# Editing a minibinder against the tail completion protein

The target is the tail completion protein.

Target sequence: MPRLNIQGDVRRRLQEHFKSFTVAVSVPEKRKFPLVVVRRTGGAQEEGLDRATLTVLVWDTTEQKAYDAAAAVSDAIALLPFYAGYAKVKETSFYSDFDTSTKSPRYHISFNVWTYLPKEN

Starting binder sequence: ERRLNLDEFSPEEIEKIAFMYRYFKKELSPEEFKEFKRYLGKLEAETLKKILAKIKLSNMKEYFERNGPQVLEAIKKAN

A model of the two together, with the target as the first chain:
Amino acid sequence: MPRLNIQGDVRRRLQEHFKSFTVAVSVPEKRKFPLVVVRRTGGAQEEGLDRATLTVLVWDTTEQKAYDAAAAVSDAIALLPFYAGYAKVKETSFYSDFDTSTKSPRYHISFNVWTYLPKEN
Amino acid sequence: ERRLNLDEFSPEEIEKIAFMYRYFKKELSPEEFKEFKRYLGKLEAETLKKILAKIKLSNMKEYFERNGPQVLEAIKKAN
């Protein structure tokens, strides 16, 4: 069985939790805020675990709104270990990352996310 | 070893759990919060659902301000 596609699974769970947000795995052509983009940007397998680097970008119309949305998204991602397949989550960065291309406030959040690899039998 | 699986919970119940998690993350010391997470992860789903049933989405902040210690105790005692 393949390893869990954490990028897609986290996107789905965040969209279910934040019904008024747009949650995607790439930046859409039409940007409706709050916008959340979830990307797996690194990681490696470690003895029965897939250790992934997860990058989450959060945009909103003002710096305060982007901060609040990012904080809420961070809190939701912190719950991942209470879902099947997720072993651990650790936030490794959280910072303002203004998007000059759209002149929009944006926060960059990074996590290490460990998931269990499927058993061969 | 974790027993809790949030896939067994409704969206409304997840919202309550997320609020509770944020509330205790802010209100407890780092050491107390680590212990809270451990207890929460070991709860059986039906036990947690009973605790959540007492909470209304409309007034969660007020509920936890009044009853936070009792909620924490209920989670600890359920283990």
């Amino acid at each position: 069985m393949p390893r869990l596609n954490i990028q897609g699974d986290v996107r789905r769970r965040l969209q279910e939790h934040f019904k008024s947000f747009t949650v995607a795995v790439s930046v859409p052509e039409k940007r409706k805020f709050p916008l959340v983009v979830v990307r797996r940007t690194g990681g490696a397998q470690e003895e029965g675990l897939d250790r992934a680097t997860l990058t989450v970008l959060v945009w909103d119309t003002t710096e305060q709104k982007a901060y609040d949305a990012a904080a809420a998204v961070s809190d939701a991602i912190a719950l991942l270990p209470f879902y099947a397949g997720y072993a651990k989550v650790k936030e490794t960065s959280f910072y303002s990352d203004f998007d000059t291309s759209t002149k929009s406030p944006r926060y960059h959040i990074s996590f290490n996310v460990w998931t269990y690899l499927p058993k061969e039998n | 070893e974790r027993r809790l699986n949030l896939d067994e919970f409704s969206p409304e119940e997840i919202e309550k759990i997320a609020f509770m998690y944020r509330y205790f993350k802010k209100e407890l010391s780092p050491e107390e919060f680590k212990e809270f997470k451990r207890y929460l992860g070991k709860l059986e789903a039906e036990t947690l659902k009973k605790i959540l049933a007492k909470i209304k989405l409309s007034n969660m902040k007020e509920y936890f301000e009044r009853n936070g210690p009792q909620v924490l105790e209920a989670i600890k005692k359920a283990n």

All structures and binding outcomes described here were computed, and none was measured.

## Mutant 1: L6F

L6F ranked far worse than the starting design, the first incumbent. The binder's Leu6, in a loop, had rested against the target's Leu79, Phe82 and Tyr83 and made a backbone-to-backbone hydrogen bond with Phe82. The mutant could not be placed reliably. Phenylalanine is also hydrophobic, but its rigid ring may have been a poor fit.

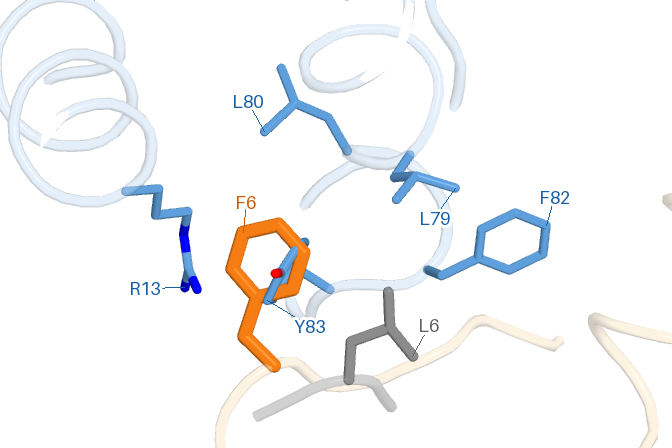
L6F overlaid on the incumbent's pose near target Leu79, Phe82 and Tyr83, with the old side chain gray, the new one orange and target residues blue. Here and below, any dashes link polar atoms that lie close in one sampled model; the description keeps to bonds found in a majority of the models.

## Mutant 2: N5L+I14V

N5L+I14V also ranked far worse, with no dependable docking arrangement. The binder's loop residue Asn5 had only grazed the target's Phe82, Tyr83 and Ala84, and Ile14 in helix 1 had brushed target His17 and Tyr83. Such faint contacts explain neither the loss nor which edit caused it.

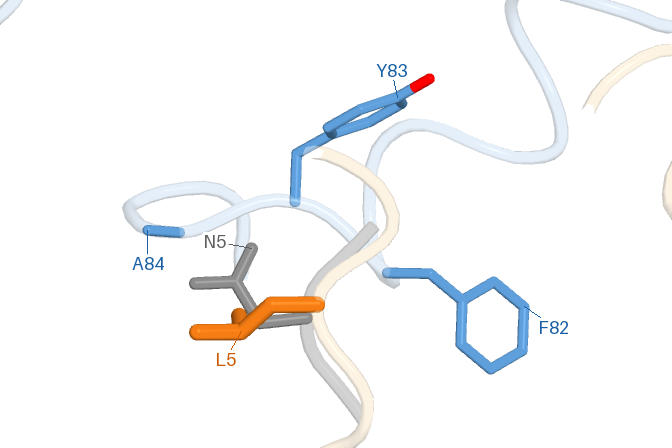
N5L beside target Phe82, Tyr83 and Ala84.

## Mutant 3: L4K

With L4K, the design ranked far worse and its placement became uncertain. Leu4 in the binder's loop had leaned on the target's Phe82. A charged, flexible lysine probably covered that aromatic side chain less well.

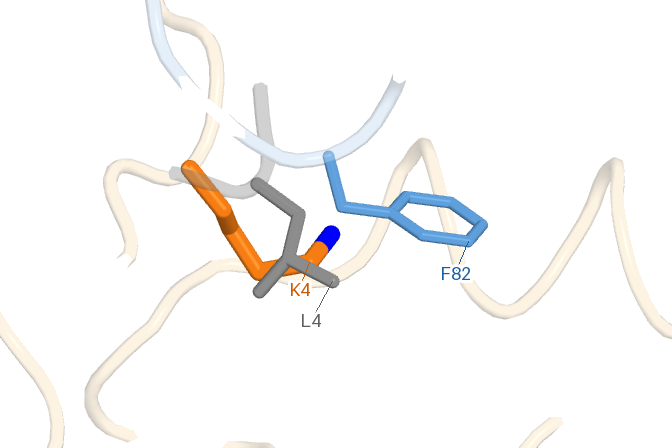
L4K overlaid on the incumbent's pose, next to target Phe82.

## Mutant 4: Y21H

Y21H ranked better and became the incumbent. In binder helix 1, Tyr21 had lain against the target's Ala78, Leu79 and Phe82. Histidine kept only Leu79, while the binder's Ile14 settled against target His17. The smaller ring may have let the helix seat more comfortably despite touching less itself.

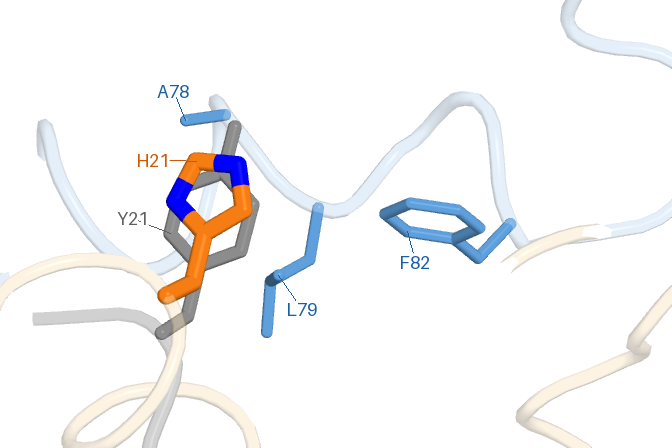
Y21H with target Ala78, Leu79 and Phe82.

## Mutant 5: L6E

L6E ranked far worse than the new incumbent and gave no trustworthy complex. Glutamate put a negative charge where the binder's leucine had nestled among target Leu79, Phe82 and Tyr83. Burying a carboxylate among such side chains is usually costly.

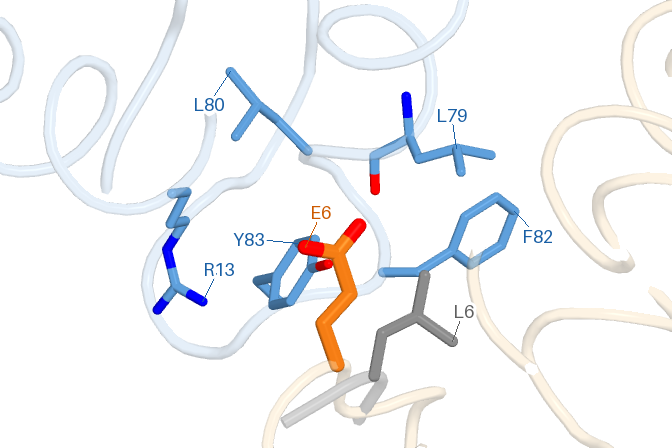
L6E overlaid on the incumbent's pose, near target Leu79, Phe82 and Tyr83.

## Mutant 6: D7E+R22K

The pair D7E+R22K ranked worse. Both salt bridges survived, from binder loop position 7 to target Arg13 and from position 22 in helix 1 to target Asp75. However, Glu7 lost the contact Asp7 had made with target Tyr83. That loss or the change from arginine to lysine could have mattered, so conserving charge was not enough.

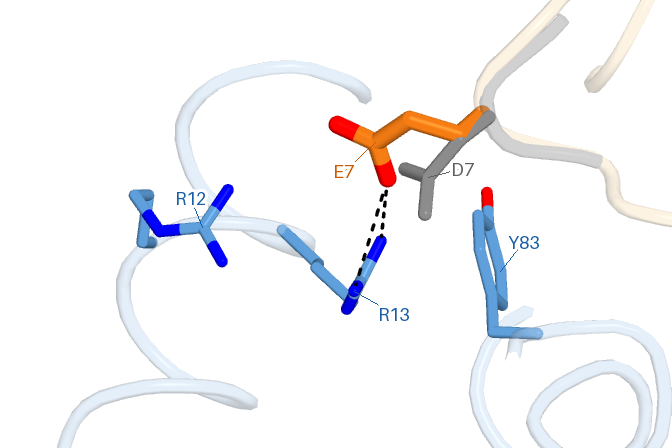
D7E with target Arg12, Arg13 and Tyr83.

## Mutant 7: L6M

L6M ranked far worse. The binder's Met6 retained the backbone hydrogen bond to target Phe82 and still lay against Phe82 and Tyr83, but no longer engaged Leu79. This suggests that the site needed leucine's branched shape as well as its hydrophobicity.

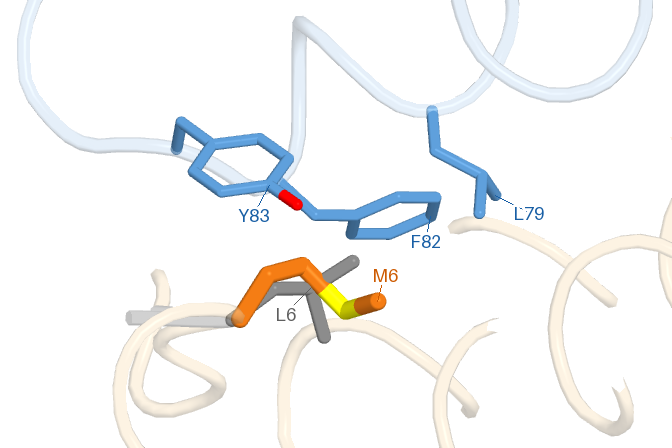
L6M among target Leu79, Phe82 and Tyr83.

## Mutant 8: N5A

On its own, N5A ranked far worse and left the binding mode unresolved. The binder's Asn5 had only skimmed target Phe82, Tyr83 and Ala84, so contacts offer little explanation. Asparagine may have helped shape the loop between Leu4 and Leu6, which would also fit the result with N5L+I14V.

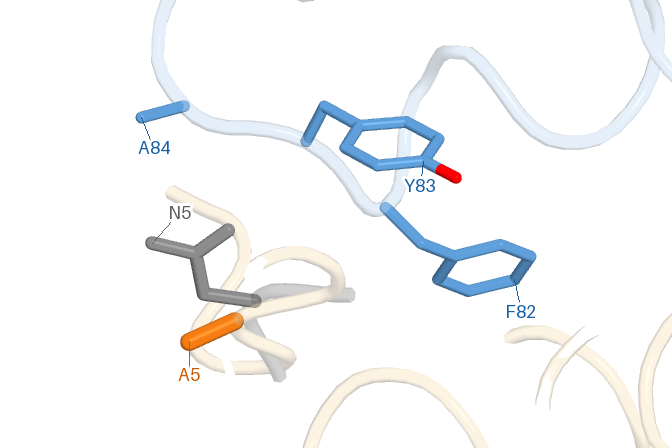
N5A overlaid on the incumbent's pose, beside target Phe82, Tyr83 and Ala84.

## Mutant 9: G41F

G41F ranked far worse. Gly41 in binder helix 2 had scarcely reached the target's Phe82, whereas the new phenylalanine pressed against it. The added contact evidently did not pay, perhaps because the ring crowded a residue already flanked by the binder's Leu4, Leu6 and Leu40.

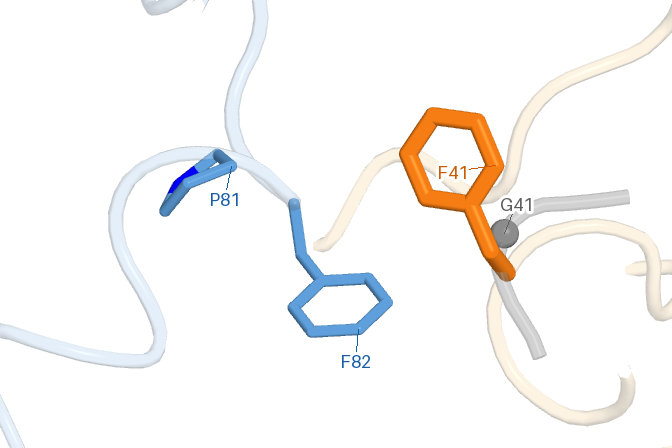
G41F near target Pro81 and Phe82.

## Mutant 10: I14A+R22Y

Together, I14A+R22Y ranked far worse, and no reliable complex emerged. In binder helix 1, alanine shortened the side chain that had met target His17, and tyrosine removed the positive charge that had paired with target Asp75. Either change could have been responsible.

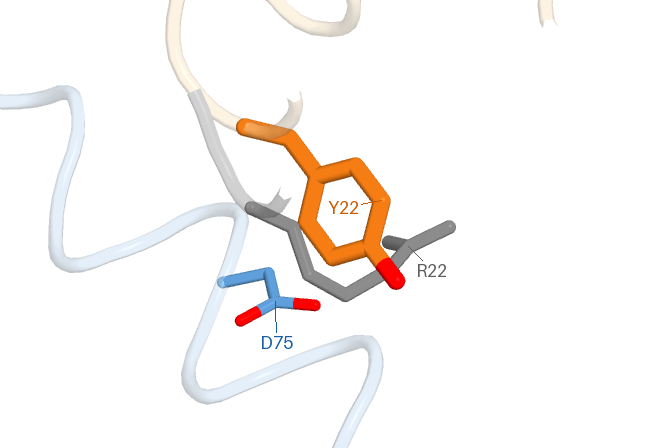
R22Y opposite target Asp75.

## Mutant 11: L6S+H21D

L6S+H21D ranked far worse too, with an uncertain placement. Both binder residues had touched the target's Leu79, and Leu6 had also met Phe82 and Tyr83. A small, polar serine and a charged aspartate were probably poor partners for this hydrophobic patch, though their effects were not separated.

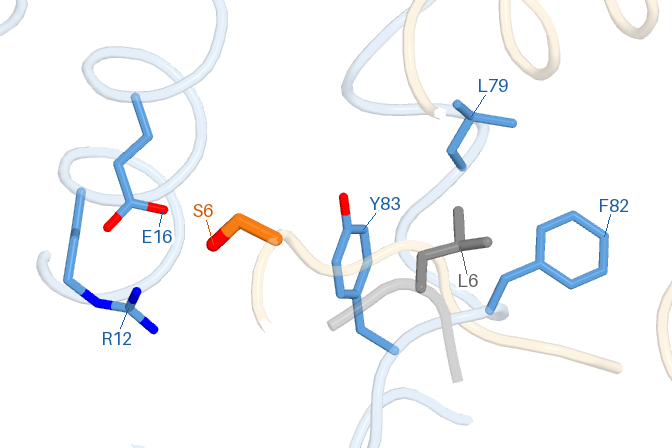
L6S overlaid on the incumbent's pose, near target Leu79, Phe82 and Tyr83.

## Mutant 12: A18I+K37E

A18I+K37E ranked far better and took over as the incumbent, with Y21H retained. In binder helix 1, Ala18 had hardly reached the target's Leu79, but isoleucine fitted against His17, Asp75, Ala76 and Leu79. In helix 2, Lys37 had only brushed target Phe82, and glutamate now rested on it.

Isoleucine plausibly filled a space that alanine had left open. Neither edit was tried alone, however, so the credit belongs to the pair.

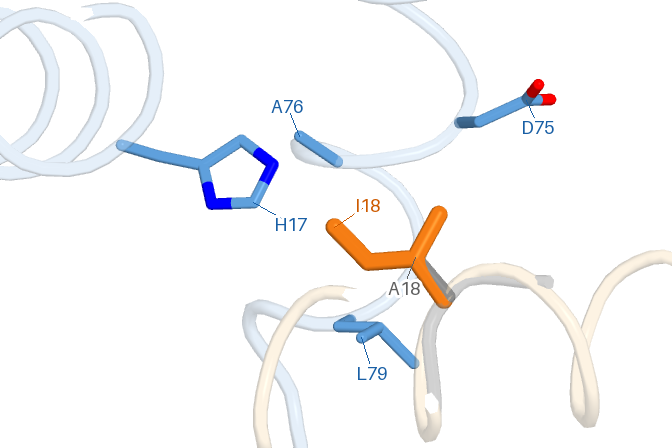
A18I with target His17, Asp75, Ala76 and Leu79.

## Mutant 13: I14L+E15D

I14L+E15D ranked about level with the incumbent, which stayed. By now the binder's Ile14 only grazed target His17 and Tyr83, and leucine did likewise. Next to it in helix 1, Asp15 formed a hydrogen bond to target His17, which Glu15 had merely skimmed. The bond brought no evident net gain, possibly because it replaced bonds to water.

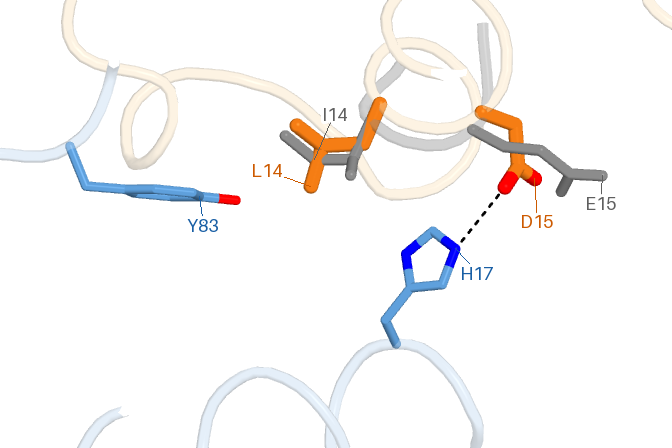
I14L and E15D near target His17 and Tyr83.

## Mutant 14: L4K

Tried on the current incumbent, L4K again ranked far worse and could not be docked with confidence. The improvements in the binder's helices apparently did not make up for losing Leu4's hydrophobic contact with target Phe82.

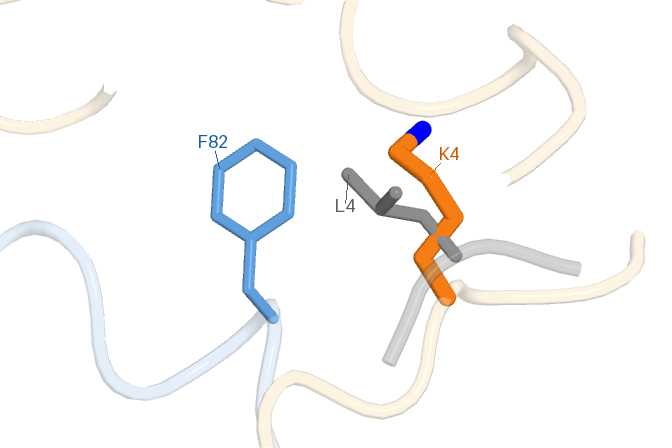
L4K beside target Phe82.

## Mutant 15: I14L+L57S

I14L+L57S left the ranking about the same and was not kept. The binder's Leu14 added a faint touch of target Leu79 to those with His17 and Tyr83. Binder position 57, in a loop, had no lasting contact with the target as leucine or serine, which may explain its tolerance.

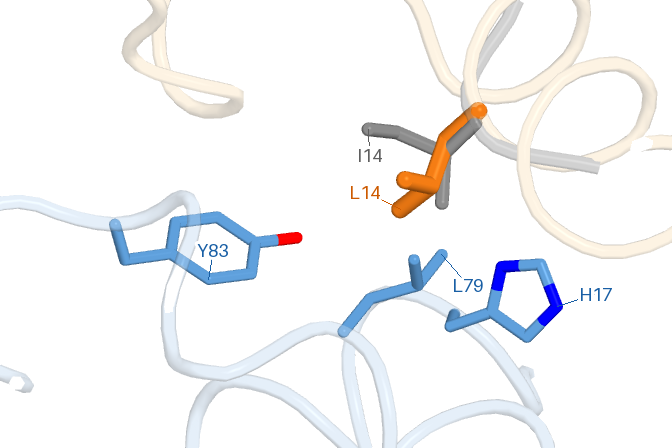
I14L with target His17, Leu79 and Tyr83.

## Mutant 16: K42R

K42R ranked much like the incumbent, which remained in place. Position 42 in binder helix 2 made no persistent target contact before or after, and the edit preserved its positive charge.

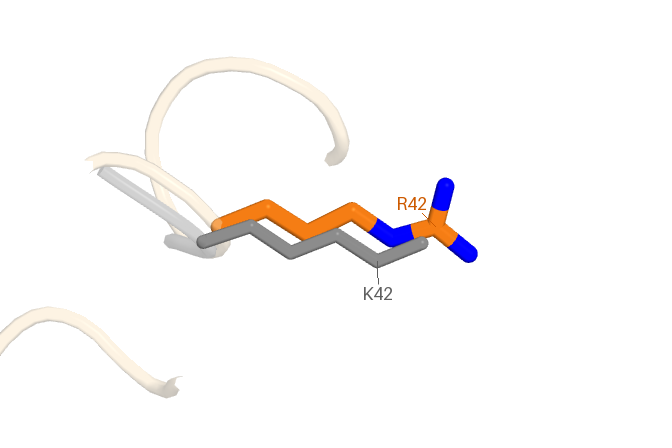
K42R, with no target residue close enough to be drawn.

## Mutant 17: L6I+L40Q

The combination L6I+L40Q ranked far worse and yielded no credible arrangement. Both binder leucines had lain against target Phe82, Leu6 from the loop and Leu40 from helix 2. Isoleucine branches closer to the backbone than leucine, and glutamine is polar, so either could have disturbed that fit.

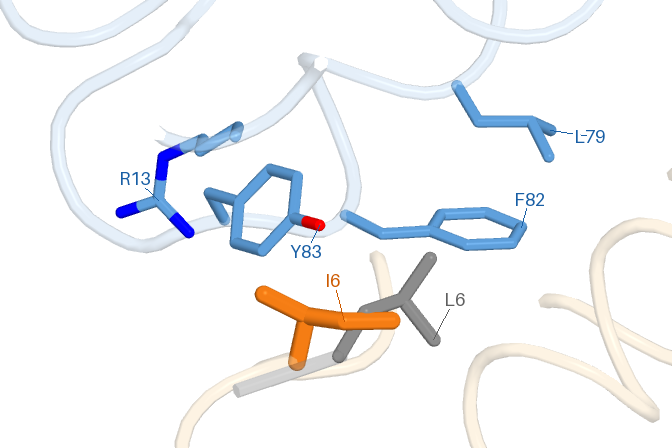
L6I near target Arg13, Leu79, Phe82 and Tyr83.

## Mutant 18: I14L

I14L alone ranked about the same, and the incumbent stood. The binder's isoleucine had lightly touched target His17 and Tyr83, and leucine added only a glancing contact with Leu79. This peripheral position seemed to accept either shape.

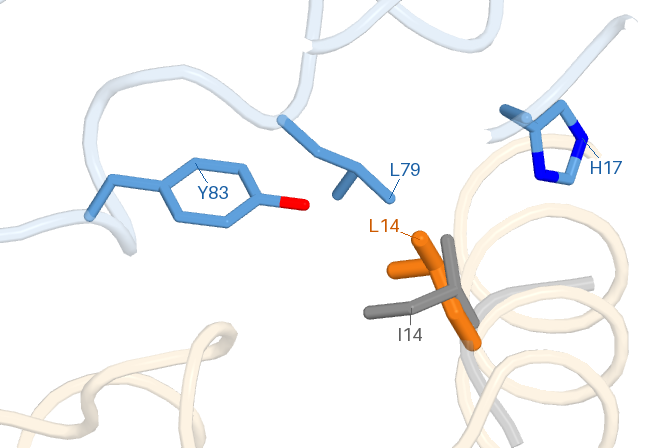
I14L beside target His17, Leu79 and Tyr83.

## What the predictions favor

The best design carried Y21H+A18I+K37E. It ranked far better than the start, and its interface was predicted with confidence.

Final binder sequence: ERRLNLDEFSPEEIEKIIFMHRYFKKELSPEEFKEFERYLGKLEAETLKKILAKIKLSNMKEYFERNGPQVLEAIKKAN

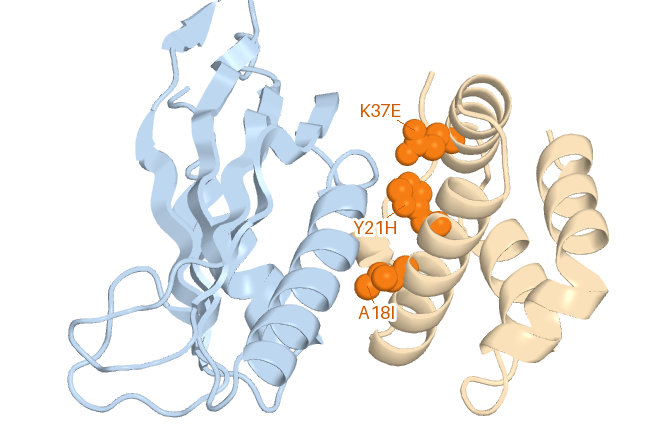
The whole final complex, with the target pale blue, the binder pale orange and the side chains that differ from the start shown as orange spheres.

The predictions favor close hydrophobic cover for the target's Leu79, Phe82 and Tyr83. In the binder's loop, that means Leu4 against Phe82 and Leu6 against that whole patch, with a backbone hydrogen bond from Leu6 to Phe82. Every mutant that replaced Leu6 ranked far worse, even with another hydrophobic residue. Asn5 is also worth keeping despite its slight contacts.

In binder helix 1, the favored arrangement has Ile17 on target Leu79 and the branched Ile18 reaching target His17, Asp75, Ala76 and Leu79. Histidine is preferred to tyrosine at position 21, where it met target Ala78 and Leu79 in the final complex. From helix 2, Leu40 and Glu37 rest on target Phe82, although Glu37 was only tried together with Ile18.

Around this patch, the predictions favor keeping the salt bridges from binder Asp7 to target Arg13 and from binder Arg22 to target Asp75, ideally with those exact side chains. They argue against charge at binder positions 4 and 6 and a bulky ring at 41, while the edits I14L, E15D, K42R and L57S appear to offer little either way.